Q: The target is the tail terminator protein, with this sequence: MMTIEDIKDMLYKKATAVFPGMPTYKDKHPTYKKKHVPERIVVNVLGMTNTPWSKGYANVNIFVPYDPNVNYPAPNSARLNEIQKIAEKAFFKGYFEYEGHKGTYTIDELSTEEDPETDSYFVNVRLFFKVANFKLR

The starting nanobody, numbered sequentially along its chain, is: EVQLVESGGGLVQAGGSLRLSCAASGFTVESADMGWYRQAPGKQRVVVASILFAGLKLYANSVKGRFTISRDNAKNTVYLQMNSLKPEDTAVYYCARSRFVGRGDKDSWGQGTQVTVSS

A: Every structure described here, and every gain, loss or neutral effect, is a computational estimate rather than a measurement.

Q: What's the binding verdict on R99→K, in the nanobody's CDR3?

A: Unfavorable: weaker predicted binding. R99 only grazes the target's E97, yet with lysine the nanobody has no reliably modelled position on the target. The positive charge is preserved, so arginine's reach or its broad guanidinium group may matter, though so faint a contact explains little. The starting design remains the parent sequence, on which edits are made.

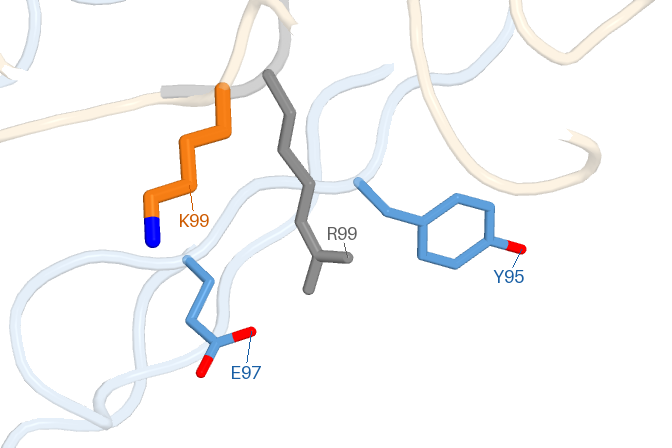
R99→K, with the old side chain in gray, the new one in orange and target residues Y95 and E97 in blue. The close-ups each come from a single predicted structure, whose polar contacts are dashed; some don't hold up in repeat predictions, and the text doesn't count them.

Q: Is the S50→L mutant, in CDR2, a weaker or stronger partner for the target?

A: Much weaker, by prediction. S50 lies against the target's A17 and hydrogen-bonds to its backbone, whereas the mutant cannot be placed with confidence. Leucine has no hydroxyl for that bond and probably needs more room than the site offers. S50 stays.

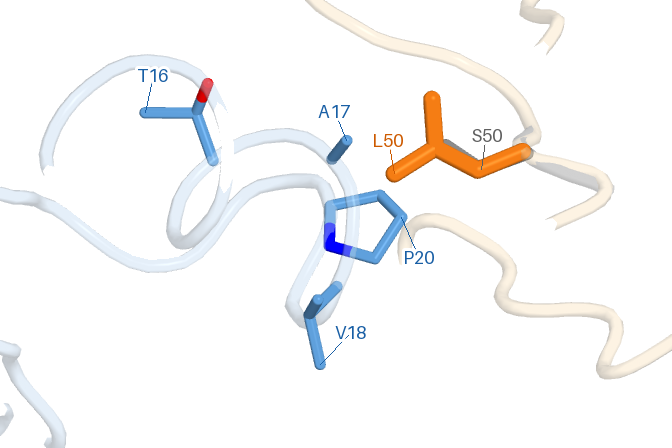
S50→L, overlaid on the parent sequence's pose, with target residues T16, A17, V18 and P20.

Q: What is the expected outcome of S98→I, in CDR3, relative to the parent sequence?

A: Likely much improved. Serine only skims the target's A17, while isoleucine settles against it. A branched hydrocarbon plausibly covers alanine's methyl group better than a small polar side chain can. This mutant becomes the parent sequence.

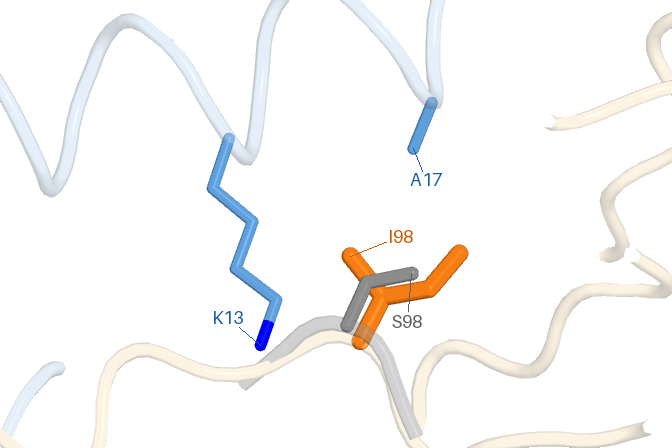
S98→I, with target residues K13 and A17.

Q: What's the verdict on D107→Y, also in CDR3?

A: Unfavorable: far weaker predicted binding. D107 forms a salt bridge with the target's K13, and with tyrosine no dependable arrangement of the complex emerges. The edit both removes a negative charge and adds a bulky ring, and either could be responsible. D107 is kept.

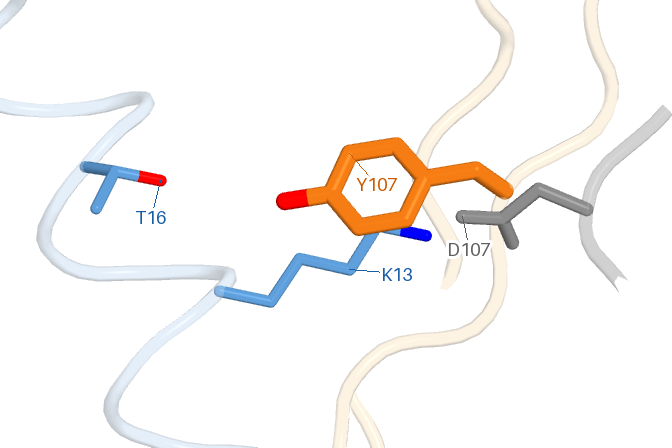
D107→Y, overlaid on the parent sequence's pose, with target residues K13 and T16.

Q: Does F100→W, in the same loop, make a weaker or stronger partner?

A: A much weaker one, the predictions suggest. F100 nestles among the target's M2, D6, D9, M10 and Y98, where the methionines and tyrosine offer good company for a nonpolar ring. The tryptophan mutant's placement is uncertain. The site may be fitted to a phenyl ring, leaving the larger indole poorly accommodated. F100 stays.

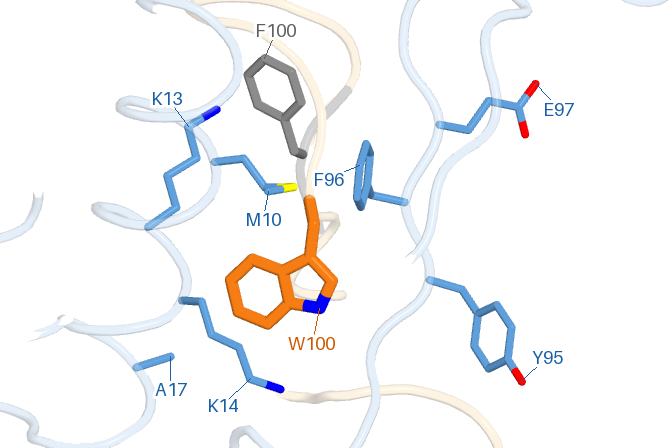
F100→W, with target residues including M10, K13, K14 and Y95.

Q: How is I98→M expected to compare with the parent sequence?

A: Likely much impaired. Methionine still rests on the target's A17, but the nanobody's S50 loses its snug fit there. Its F100 also leaves the target's M2 and D6 and meets K13, K14 and A17. The longer, more flexible side chain seems to disturb its neighbors, so I98 is retained.

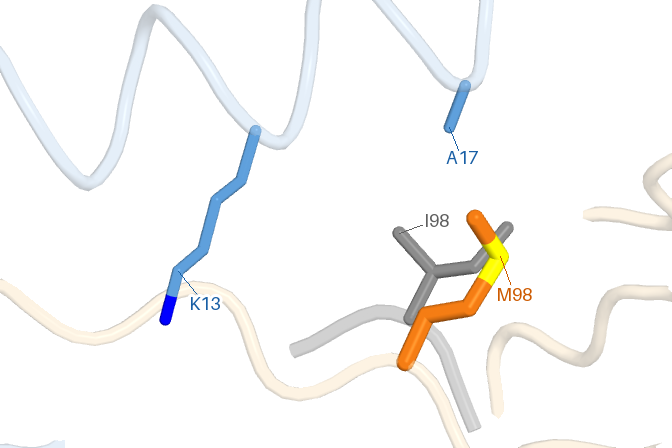
I98→M, with target residues K13 and A17.

Q: What's the binding verdict on L56→F, in CDR2?

A: Unfavorable: binding is computed to weaken. Leucine lies against K89 and A90 on a target helix, while phenylalanine keeps K89 and exchanges A90 for I86. The flat ring may follow this surface less well than leucine's branched tip. L56 stays.

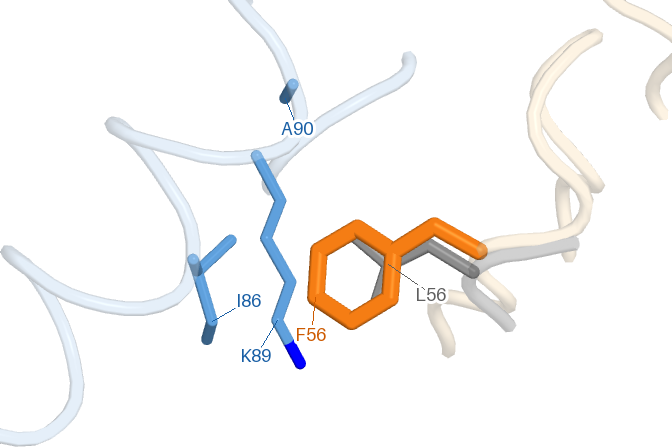
L56→F, with target residues I86, K89 and A90.

Q: Is the D33→Y mutant, in CDR1, a weaker or stronger partner?

A: Far weaker, as modelled. D33 makes a salt bridge with the target's K14, and the mutant has no convincing bound position. Neutral tyrosine cannot pair charges with the lysine, which suggests that a short acidic side chain suits this spot. The parent sequence is unchanged.

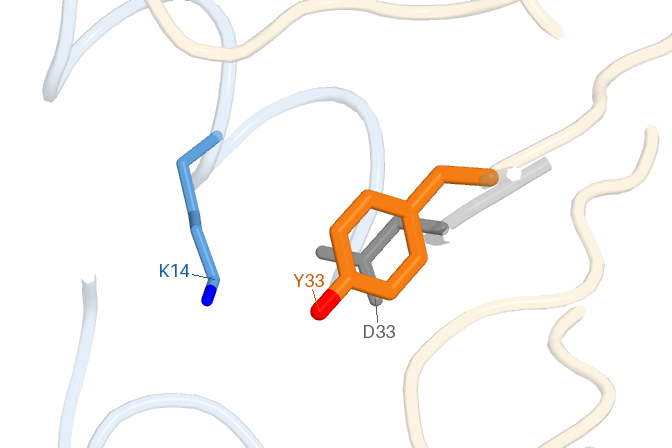
D33→Y, with target residue K14.

Q: What outcome is expected for S50→F?

A: Binding is likely to be severely impaired. Serine's hydrogen bond to the backbone of the target's A17 is impossible for a phenyl ring, and the prediction cannot settle where the mutant sits. As with leucine, added bulk and a missing hydroxyl are the probable causes. Serine is kept.

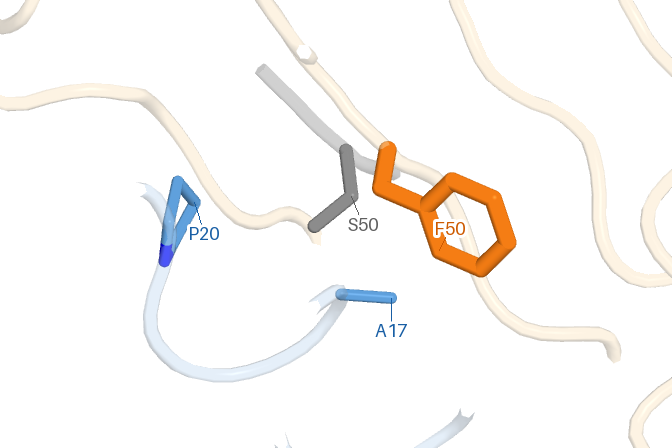
S50→F, with target residues A17 and P20.

Q: And the verdict on F100→Q?

A: Unfavorable: much weaker predicted binding. The ring's contacts with the target's M2, D6, D9, M10 and Y98 give way to a glancing touch on K13. Flexible, polar glutamine presumably cannot replace that nonpolar surface. Together with the tryptophan result, this suggests that both shape and hydrophobicity count. F100 remains.

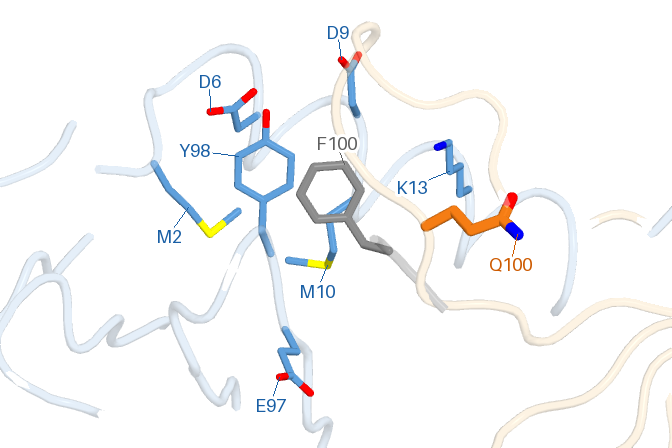
F100→Q, with target residues including M2, D6, D9, M10, K13 and Y98.

Q: Does A54→N, in CDR2, give a weaker or stronger partner?

A: Stronger, according to the prediction. Alanine has no lasting contact with the target, whereas asparagine hydrogen-bonds to the backbone of the target's K89. That added polar link probably accounts for the gain. N54 joins I98 in the parent sequence.

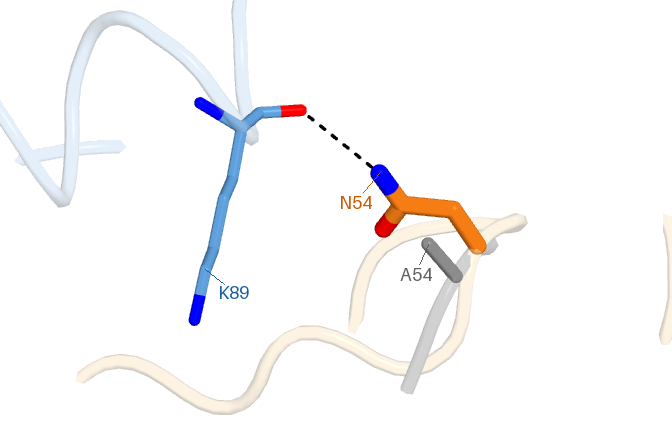
A54→N, with target residue K89.

Q: What is expected of S50→V relative to this parent sequence?

A: Likely a large loss. Valine still touches the target's A17, but without serine's hydrogen bond. Elsewhere, the nanobody's D33 loses its salt bridge to target K14, its I98 parts from A17, and its F100 trades target M2 for K13, K14 and A17. Even a modest nonpolar replacement appears to unsettle the wider interface, so S50 stays.

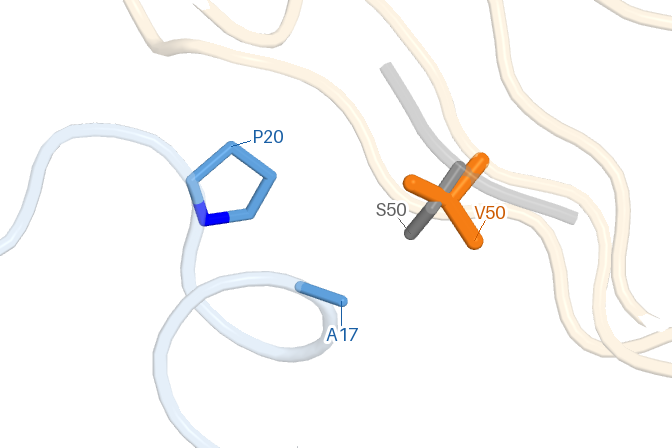
S50→V, with target residues A17 and P20.

Q: What's the binding verdict on V101→G, in CDR3?

A: Indifferent: no real change is predicted. Valine just brushes the target's Y98, and glycine brushes E97 and Y98. The nanobody's L52 and F53 pick up contacts with target K14 and Y95, respectively, while its F100 loses target M2. These shifts may cancel, or the valine may simply contribute little. The edit is not carried forward.

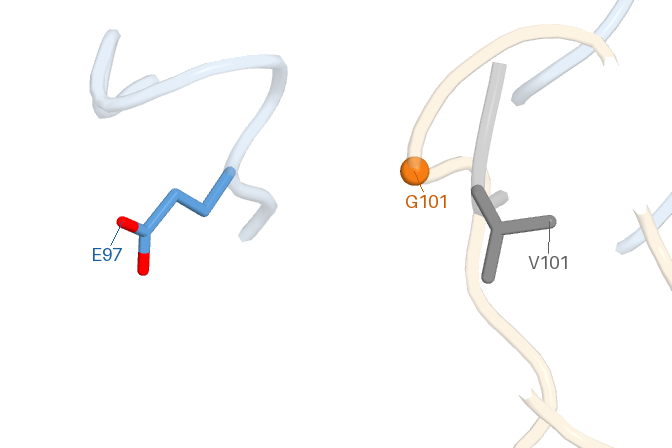
V101→G, with target residue E97.

Q: Is the A32→Y mutant, in CDR1, a weaker or stronger partner?

A: Stronger, as computed, although neither residue keeps up a contact with the target. The nanobody's F53 comes to rest on target Y95, while target K13 loses both a hydrogen bond from the nanobody's R99 backbone and its salt bridge with D107. Tyrosine might help position the binding loops, but the contacts don't clearly explain the gain. Y32 enters the parent sequence.

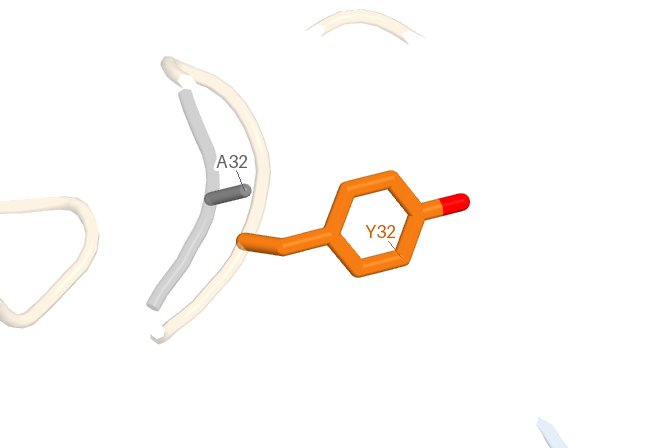
A32→Y, with no target residue near enough to be drawn.

Q: How is D33→E expected to fare against the parent sequence?

A: Likely impaired. Glutamate preserves the salt bridge with the target's K14, and the nanobody's R99 and D107 regain their links to target K13, but its F53 comes away from target Y95. The extra methylene may force a less favorable fit around the same charge pair. D33 stays.

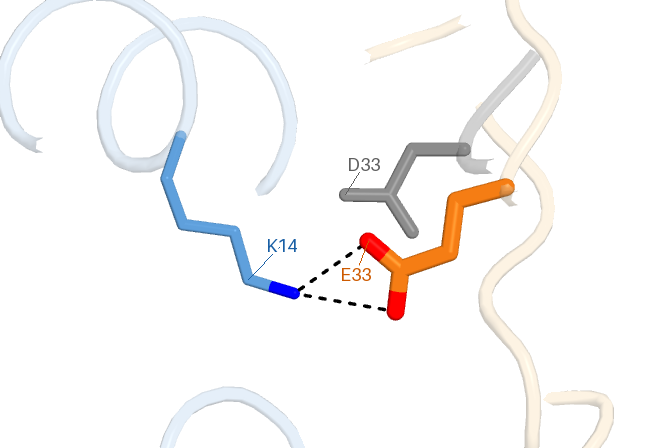
D33→E, with target residue K14.

Q: What's the verdict on L58→I, in CDR2?

A: Unfavorable: far weaker modelled binding. Both isomers lie against the target's V18 and P20. The nanobody's R99 and D107 again recover their links to target K13, but its S50 no longer fits closely against target A17. Moving the branch nearer the backbone may disturb this patch, though the contact changes look small for so large a loss. L58 is kept.

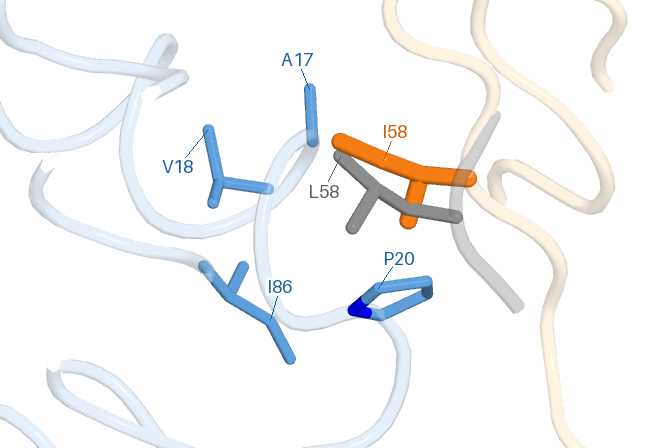
L58→I, with target residues A17, V18, P20 and I86.

Q: Does I98→W make a weaker or stronger partner?

A: Much weaker, by prediction. Tryptophan keeps the contact with the target's A17, and also leans on K13 and hydrogen-bonds to its backbone. The nanobody's R99 backbone bonds to K13 too, but its F53 loses target Y95. Like methionine, tryptophan reaches farther than isoleucine and may shift the surrounding fit, at a cost the new contacts don't repay. I98 stays.

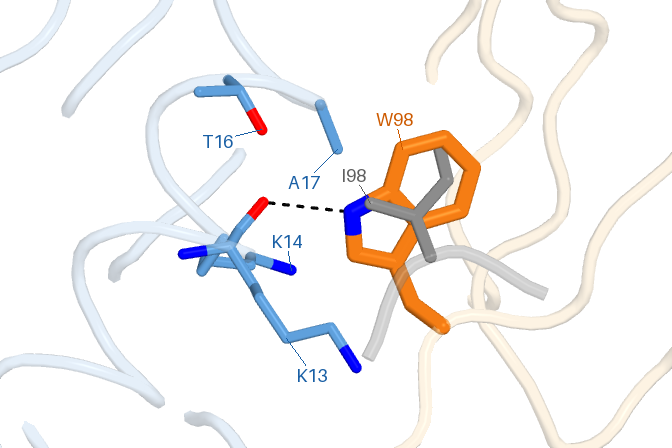
I98→W, with target residues K13, K14, T16 and A17.

Q: Which design ranks highest overall?

A: The one combining S98→I, A54→N and A32→Y. It is predicted to bind far better than the start, and its interface is modelled with confidence. Its sequence is: EVQLVESGGGLVQAGGSLRLSCAASGFTVESYDMGWYRQAPGKQRVVVASILFNGLKLYANSVKGRFTISRDNAKNTVYLQMNSLKPEDTAVYYCARIRFVGRGDKDSWGQGTQVTVSS

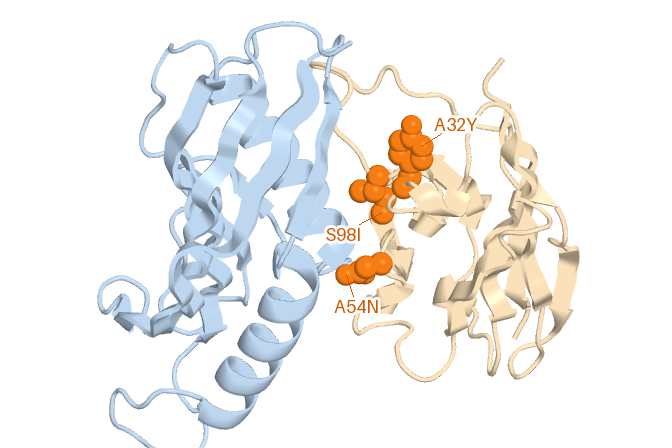
The whole final complex, with the target in pale blue, the nanobody in pale orange and its changed side chains Y32, N54 and I98 as orange spheres.

Q: What does this target want from a binder?

A: The predictions favor a closely sized fit around the target's A17, V18 and P20. On the nanobody, that means a small hydrogen-bonding serine at 50, a compact nonpolar isoleucine at 98 and leucine at 58, with framework residues V47 and A60 also meeting target P20. They favor phenylalanine at 100 against the target's D6, D9, M10 and Y98, and a short acid at 33 to pair with its K14.

Along the target's K89 and A90, the preferred nanobody uses L52 and L56 for nonpolar contact and N54 for a hydrogen bond to the backbone. Its Y32 seems to help indirectly, and position 101 tolerates glycine. Aspartate is favored over tyrosine at 107, although the top design lacks that residue's salt bridge.

The predictions argue against larger nonpolar residues at 50, longer side chains at 33 or 98, a phenyl ring at 56, and a bulkier or polar replacement at 100. They also warn against assuming that similar residues are interchangeable or that added contacts must help: R99→K, D33→E and L58→I all lower expected binding, and several mutants that gain contact with the target's K13 still rank below their parent sequence.